The target is TsaE from Thiomicrorhabdus, the type 1 ATPase subunit of the tRNA (adenosine(37)-N6)-threonylcarbamoyltransferase complex.

Target sequence: MFQLCTEIELLDESESIDFAGFIAGLVDEMNGFEKGMIFYLYGDLGAGKSFFSRAFVQYYIPGQKVKSPTYTIVESYNFSTNTIHHLDLYRLCDPEELEYLAVRDLLKENFVALIEWPQKGAPILPPADVEFEFVYAPQGRIVKIKSISEKGKSLVEKIMLKTQ

Starting minibinder sequence: SEKERLLRELEWLKDYYEELKAAIYDYDEPVPVELDEEETDPQLRELYRRIEELAREIERKYGGDALEIVRR

Folding the sequences together gives this model.
Amino acid sequence: MFQLCTEIELLDESESIDFAGFIAGLVDEMNGFEKGMIFYLYGDLGAGKSFFSRAFVQYYIPGQKVKSPTYTIVESYNFSTNTIHHLDLYRLCDPEELEYLAVRDLLKENFVALIEWPQKGAPILPPADVEFEFVYAPQGRIVKIKSISEKGKSLVEKIMLKTQ
Amino acid sequence: SEKERLLRELEWLKDYYEELKAAIYDYDEPVPVELDEEETDPQLRELYRRIEELAREIERKYGGDALEIVRR
Repeated sequence: MFQLCTEIELLDESESIDFAGFIAGLVDEMNGFEKGMIFYLYGDLGAGKSFFSRAFVQYYIPGQKVKSPTYTIVESYNFSTNTIHHLDLYRLCDPEELEYLAVRDLLKENFVALIEWPQKGAPILPPADVEFEFVYAPQGRIVKIKSISEKGKSLVEKIMLKTQ
Repeated sequence: SEKERLLRELEWLKDYYEELKAAIYDYDEPVPVELDEEETDPQLRELYRRIEELAREIERKYGGDALEIVRR
């Protein structure tokens, strides 16, 4: 399987918010919710994972208050027939806690999952479709985007066509 | 300029700190909050450390009171 990789510079907060809307728009174009799509969000504290997650949700649900699910582990946002599952695994002590939350039952159809700190959930988490890694840069951030699945490859192809 | 870049980064981190604190303590709205050096939450403590470090770098290089400003 051929894996696609690209990078985008995010020079300030506004560009980070615009990036989330850009990704959401592409997910819409490919009907990405229907069979589900899983995004792993990597990055250190303050790198942009939570900004991306909030802006992504607010693209579909304008004005929705989005709080990091630091203690609840999962917060779900429903709109139309679709759901966004926002996971923050930073405080996860044991990946087996995800089985108690029945994470696999959440990830059936008509969803996008945004998973922060996904390494904390290995090996229980299902694999990503796309990995986003937010990295501090001398100016702002760089987001590194890597396709993992065939659905992920389709999304990254669209990203590359619109940014290159 | 480098000063403007560092100030934008400081603002970005402070905005994140305020939003994270509101999420952790379930505030209805993000409000300006002071950086709390006695904070016990590990994410907020680490973010405080980074904000303080950056503010001191700005003061060291360019003078001024960046640390006092972000602590408001």

All structures and binding effects described here were predicted by computation, and none was measured in an experiment.

## Mutant 1: L47V and R50K

Together, L47V and R50K in the binder's second helix were predicted to be strongly beneficial. L47 had made no steady contact, whereas V47 packed against target L45. K50 kept the arginine's salt bridge to target D44, but traded a hydrogen bond to the backbone of target L45 for packing against that residue. A better hydrophobic fit around this leucine may explain the gain, though neither substitution was tested alone. Both were carried forward.

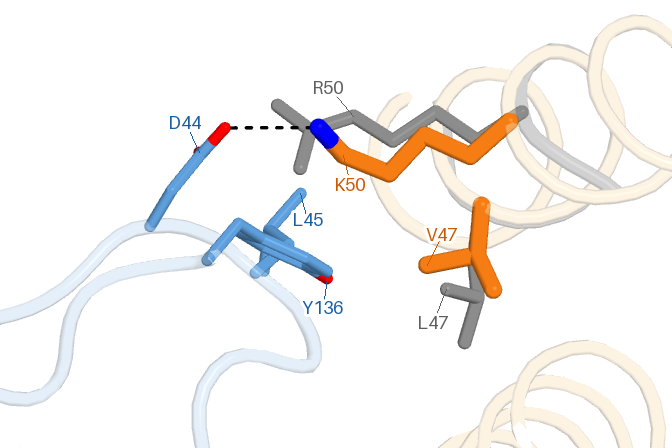
L47V and R50K near target D44, L45 and Y136, with old side chains in gray, new ones in orange and target residues in blue. Here and below, any dashes link polar atoms that lie close in one sampled model; some don't hold up in repeat predictions, and the text doesn't count them.

## Mutant 2: D15P

D15P, in the first helix, was predicted to be strongly deleterious. The aspartate had rested against target E13 despite their like charges, while proline found no lasting partner. Other contacts along the helix shifted, with binder R5 leaving target Q139 and binder L13 exchanging target Y136 for G46. Proline cannot donate a backbone hydrogen bond, so it probably distorted the helix.

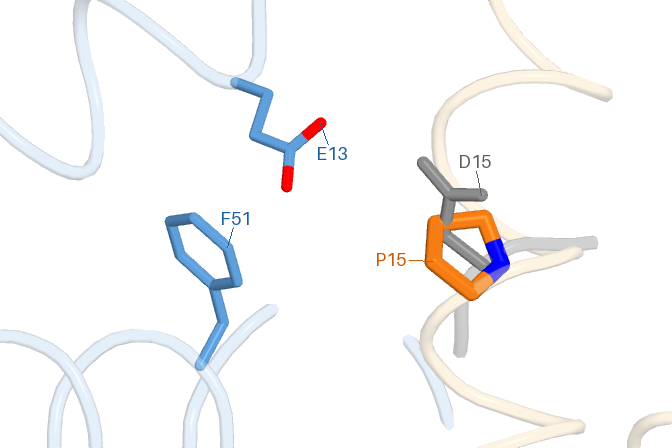
D15P beside target E13 and F51.

## Mutant 3: E53R

The charge reversal E53R, in the second helix, was predicted to be beneficial and joined the best design so far. Neither side chain touched the target consistently. Elsewhere, binder E29 gained a salt bridge to target K65, and binder E19 lost a hydrogen bond to target S50. These contacts offered no clear explanation for the improvement.

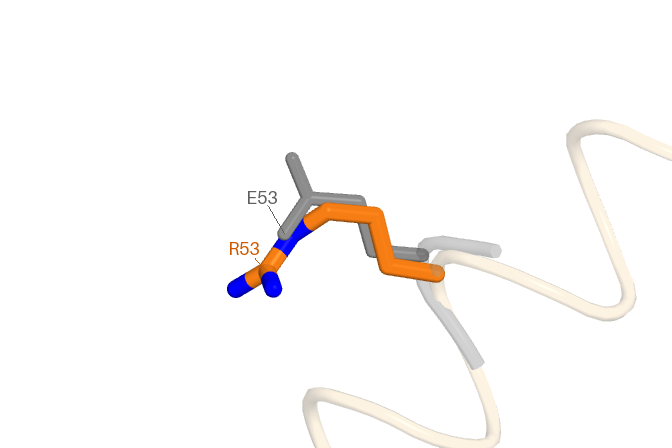
E53R, with no target residue near enough to be drawn.

## Mutant 4: Y16W

For Y16W, the prediction was strongly deleterious. The tyrosine had reached from the first helix to lie against target L45, G46 and F51, and with tryptophan the binder could no longer be placed reliably. The larger indole may not have fitted this patch, although no dependable structure was available to confirm that.

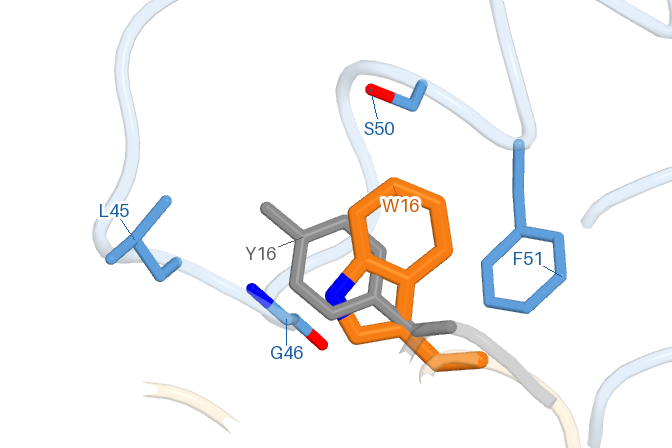
Y16W with target L45, G46, S50 and F51.

## Mutant 5: E46S

E46S, in the second helix, was predicted to be deleterious. The glutamate had packed against target L45 while sitting near the negative charge of target D44. Serine removed that like-charge pairing but only grazed the leucine. The lost packing seemed to matter more than any electrostatic relief, even with new contacts from binder I24 and Q43.

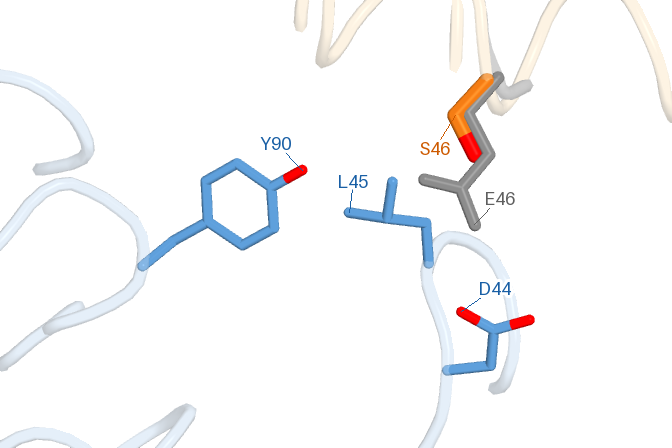
E46S near target D44, L45 and Y90.

## Mutant 6: D15H and A23H

Two histidines in the first helix, D15H and A23H, were predicted to be strongly deleterious as a pair. H15 replaced the like-charge approach to target E13 with a hydrogen bond, though it no longer touched target F51. Where A23 had only brushed the surface, H23 lay against target K67 and S68 and hydrogen-bonded to the latter's backbone. Binder E29 lost its salt bridge to target K65, but other contacts formed, leaving so large a penalty unexplained.

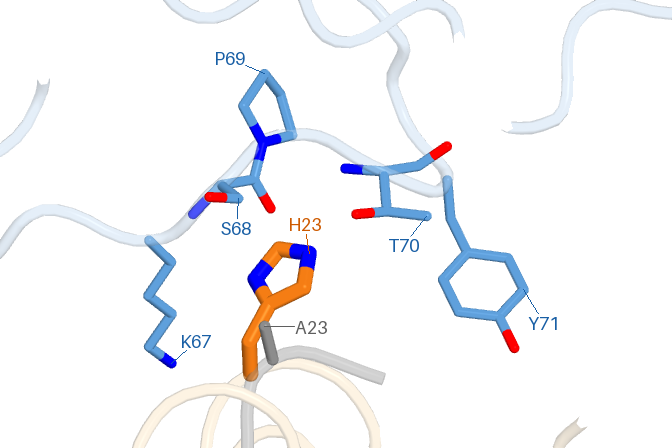
A23H alongside the target loop from K67 to Y71.

## Mutant 7: Q43E

A deleterious effect was predicted for Q43E in the second helix. Glutamate preserved the packing against target L45 and Y90 and turned the hydrogen bond with target R91 into a salt bridge. Meanwhile, binder D15 lost contact with target F51, and binder K50 with target Y136. Stripping water from a carboxylate in this packed site may have cost more than the salt bridge returned.

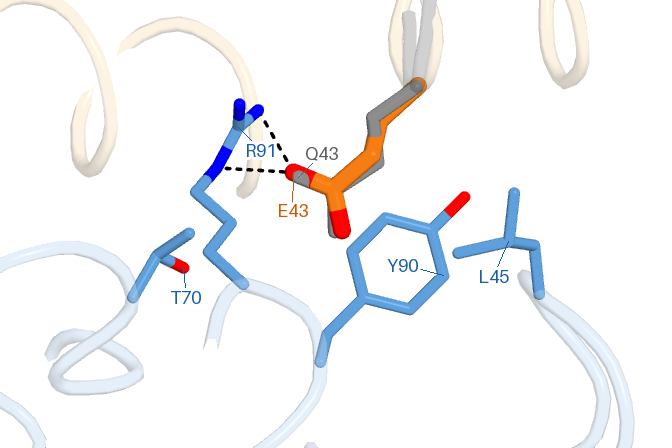
Q43E among target L45, T70, Y90 and R91.

## Mutant 8: E19A, A23V and K50P

The combination of E19A, A23V and K50P was predicted to be strongly deleterious, and it gave no trustworthy binding arrangement. Binder E19 and K50 had formed salt bridges to target R54 and D44, respectively, while binder A23 had skimmed target K67, S68 and T70. Removing both bridging charges and putting proline into the second helix were plausible causes, but their effects could not be separated from the valine's.

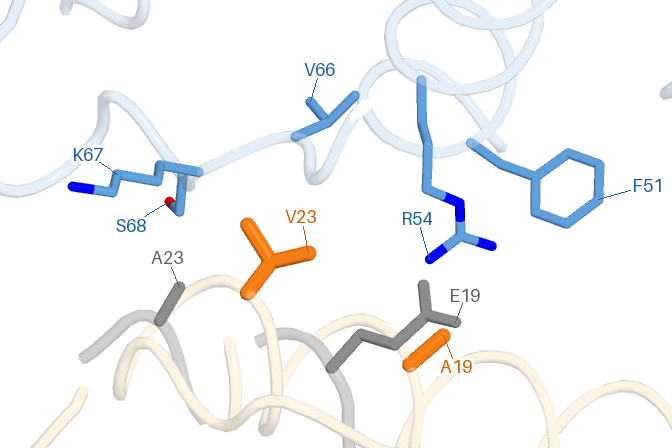
E19A and A23V near target F51, R54, K67 and S68.

## Mutant 9: R5W, W12K and Q43I

R5W, W12K and Q43I were jointly predicted to be strongly deleterious, leaving the binder's position uncertain. R5 had hydrogen-bonded to the backbone of target P138, W12 had covered target D12, E13, S16, F51 and R141, and Q43 had hydrogen-bonded to target R91. The mutant gave up a broad aromatic surface and polar contacts on both helices at once, so no single substitution could be blamed.

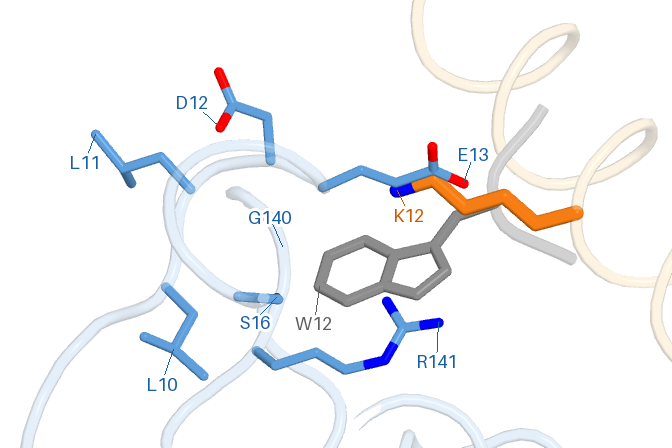
W12K with target residues including D12, E13, S16 and R141.

## Mutant 10: W12F

On its own, W12F was predicted to be strongly deleterious. The smaller ring still met target F51 and R141 and picked up target G48, but it no longer reached target D12, E13 or S16. Its neighbors on the first helix, D15 and Y16, also lost contact with target F51. In this background, phenylalanine apparently could not make up for the indole's broad coverage.

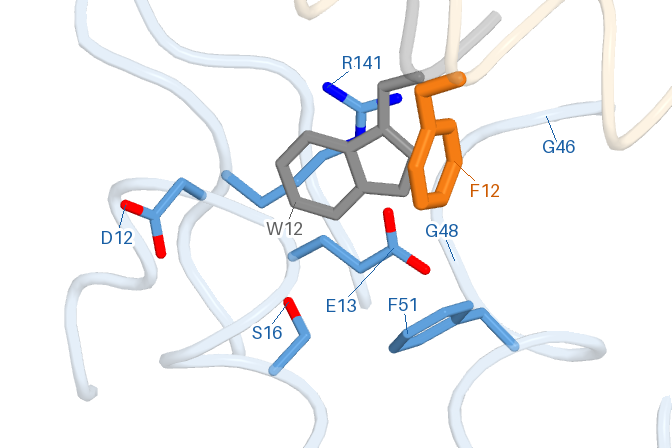
W12F among target D12, E13, S16, G48, F51 and R141.

## Mutant 11: W12F and E18R

Pairing W12F with E18R was predicted to be deleterious relative to the best design so far, though less severely than W12F alone. Of the tryptophan's partners, F12 retained only target E13 and F51, and binder R5 and D15 lost contacts too. E18R thus appeared to soften the penalty. The reason was unclear, since this first-helix position had no steady target contact with either side chain.

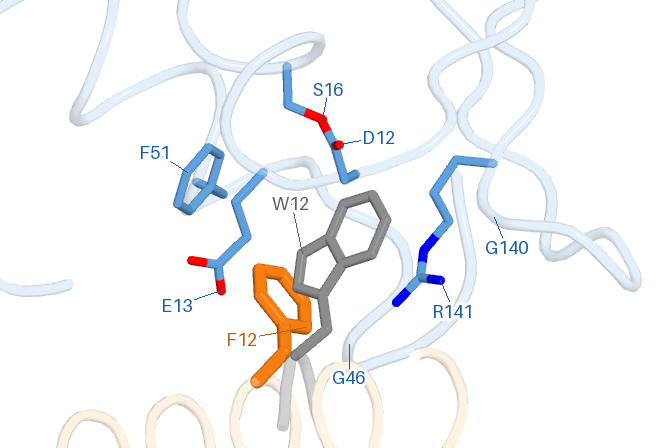
W12F in the double mutant, with target D12, E13, S16, F51 and R141.

## Mutant 12: W12F, E18R and D26G

The triple substitution W12F, E18R and D26G was predicted to be beneficial, and all three were carried forward. F12 again touched target E13 and F51, R18 had no steady partner, and G26 gave up the binder loop's salt bridge to target K67. However, binder L20 now packed against target T70, while binder Q43 gained a hydrogen bond to that threonine and packing against target R91.

Only D26G distinguished this mutant from the previous one, so it accounted for the turnaround in this background. Glycine tolerates backbone angles that other residues do not, and it may have let the loop relax and the helices settle against the target.

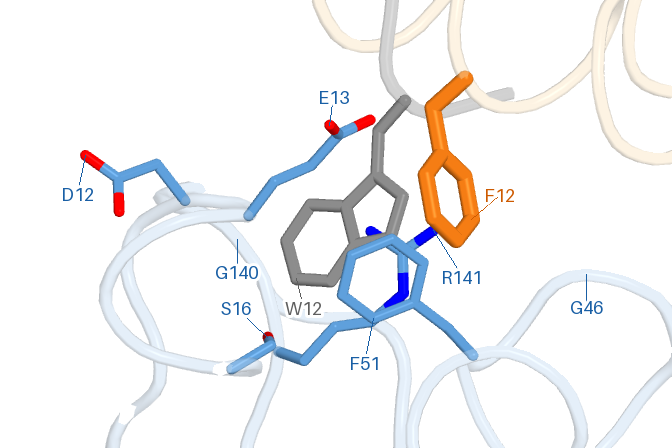
W12F in the triple mutant, with target D12, E13, S16, F51 and R141.

## Mutant 13: L13I and K50F

L13I with K50F was predicted to be strongly deleterious, and no reliable complex emerged. L13 had lain against target G46, while K50 had paired with target D44 and packed against target L45. Phenylalanine could not supply that salt bridge, and the beta-branched isoleucine may have fitted poorly against the glycine. Either or both could have been responsible.

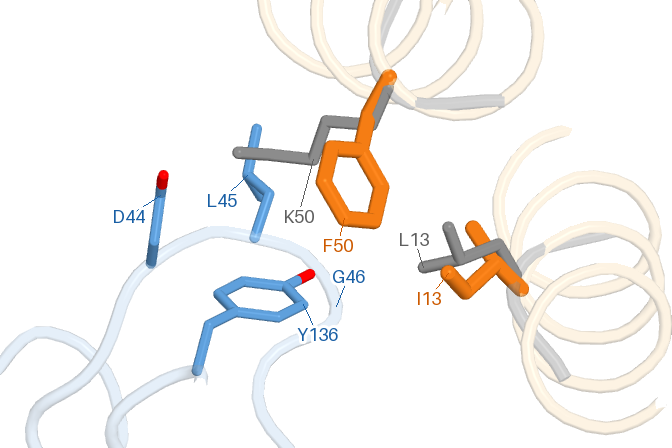
L13I and K50F laid onto the earlier design's pose, near target D44, L45, G46 and Y136.

## Mutant 14: F12Y and P42Y

A strongly deleterious outcome was predicted for F12Y with P42Y. F12 had sat against target E13 and F51, and P42, at the start of the second helix, had only lightly touched target Y90. The added hydroxyl at position 12 or the bulk at position 42 might have disturbed the fit, but the mutant's placement was too uncertain to tell.

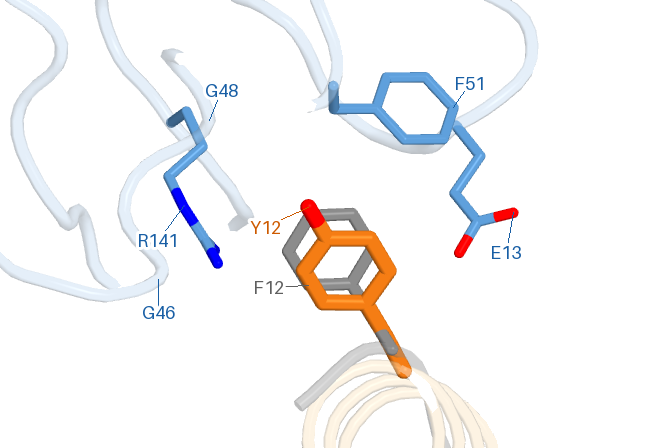
F12Y superimposed on the earlier design's pose, with target E13, G46, G48, F51 and R141.

## Mutant 15: E29D

E29D was predicted to be neutral and was not kept. By this stage, E29 in the binder's loop no longer had a steady target contact, and aspartate made none either. Shortening an unengaged side chain while preserving its charge would be expected to change little.

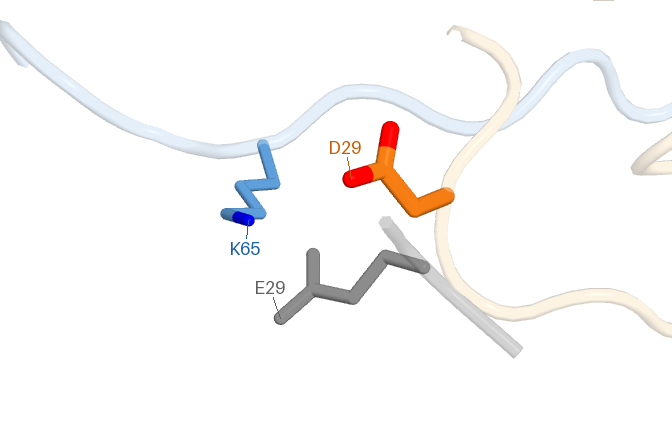
E29D near target K65.

## Mutant 16: Q43E

Made again on the updated design, Q43E was predicted to be strongly deleterious. Glutamine now hydrogen-bonded to both target T70 and R91 while packing against target L45, Y90 and R91; with glutamate, no convincing bound structure was found. An amide can both donate and accept hydrogen bonds, whereas a carboxylate only accepts them and is harder to bury. Both tests of this substitution therefore suggested a preference for the neutral amide.

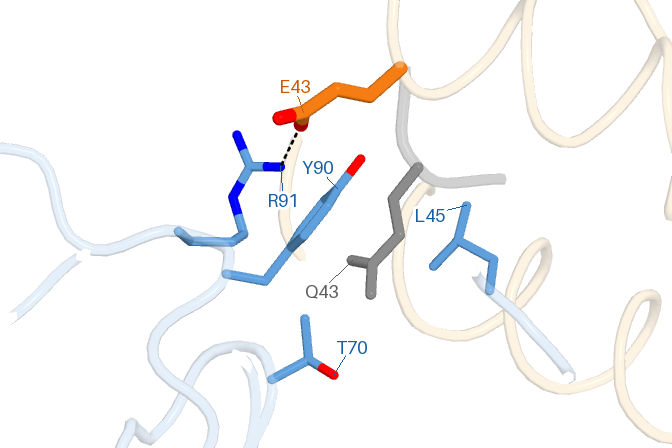
Q43E with target L45, T70, Y90 and R91.

## Mutant 17: F12W and K50R

Restoring two starting residues through F12W and K50R was predicted to be strongly deleterious. W12 regained target D12, S16 and R141. R50 kept the salt bridge to target D44 and again hydrogen-bonded to the backbone of target L45 in place of packing there. Yet binder L20, A23 and I24 lost their respective contacts with target T70, S68 and R91. Gains along one part of the first helix may have come at the expense of its far end, though neither substitution could be singled out.

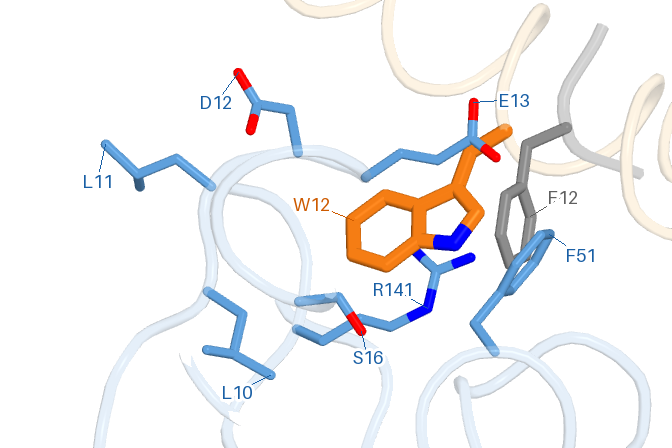
F12W among target D12, E13, S16, F51 and R141.

## The resulting design

Mutant 12 was the best design overall, with predicted binding far better than that of the starting design. It carried W12F, E18R, D26G, L47V, R50K and E53R.

Final sequence: SEKERLLRELEFLKDYYRELKAAIYGYDEPVPVELDEEETDPQLREVYRKIERLAREIERKYGGDALEIVRR

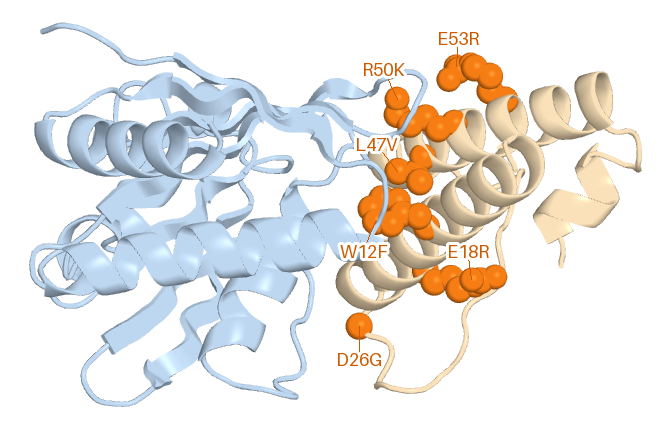
The final complex, with the target in pale blue, the binder in pale orange and side chains that differ from the start as orange spheres.

The predictions favored a binder that surrounded target L45 with Y16, Q43, E46, V47 and K50. Position 43 did best with a neutral amide bonding to target T70 and R91, and position 46 with a side chain long enough to pack. A compact hydrophobic residue at 47 was favored together with lysine at 50, whose charge met target D44. Binder D41 and E9 supplied further salt bridges to target R91 and R141, and binder R5 reached the backbone of target P138.

Along the first helix, the favored design set an aromatic residue at position 12 against target E13 and F51, with nonpolar contacts from binder L13, L20, A23 and I24. Tryptophan was preferred at 12 in the direct comparison, and phenylalanine came out ahead only alongside R18 and the loop glycine G26.

The predictions argued against proline within the helices, tryptophan at 16, glutamate at 43 and serine at 46. Combinations that removed the positive charge at 50 also fared poorly. Above all, they favored preserving the packing across both helices, since an added hydrogen bond or salt bridge did not by itself ensure better predicted binding.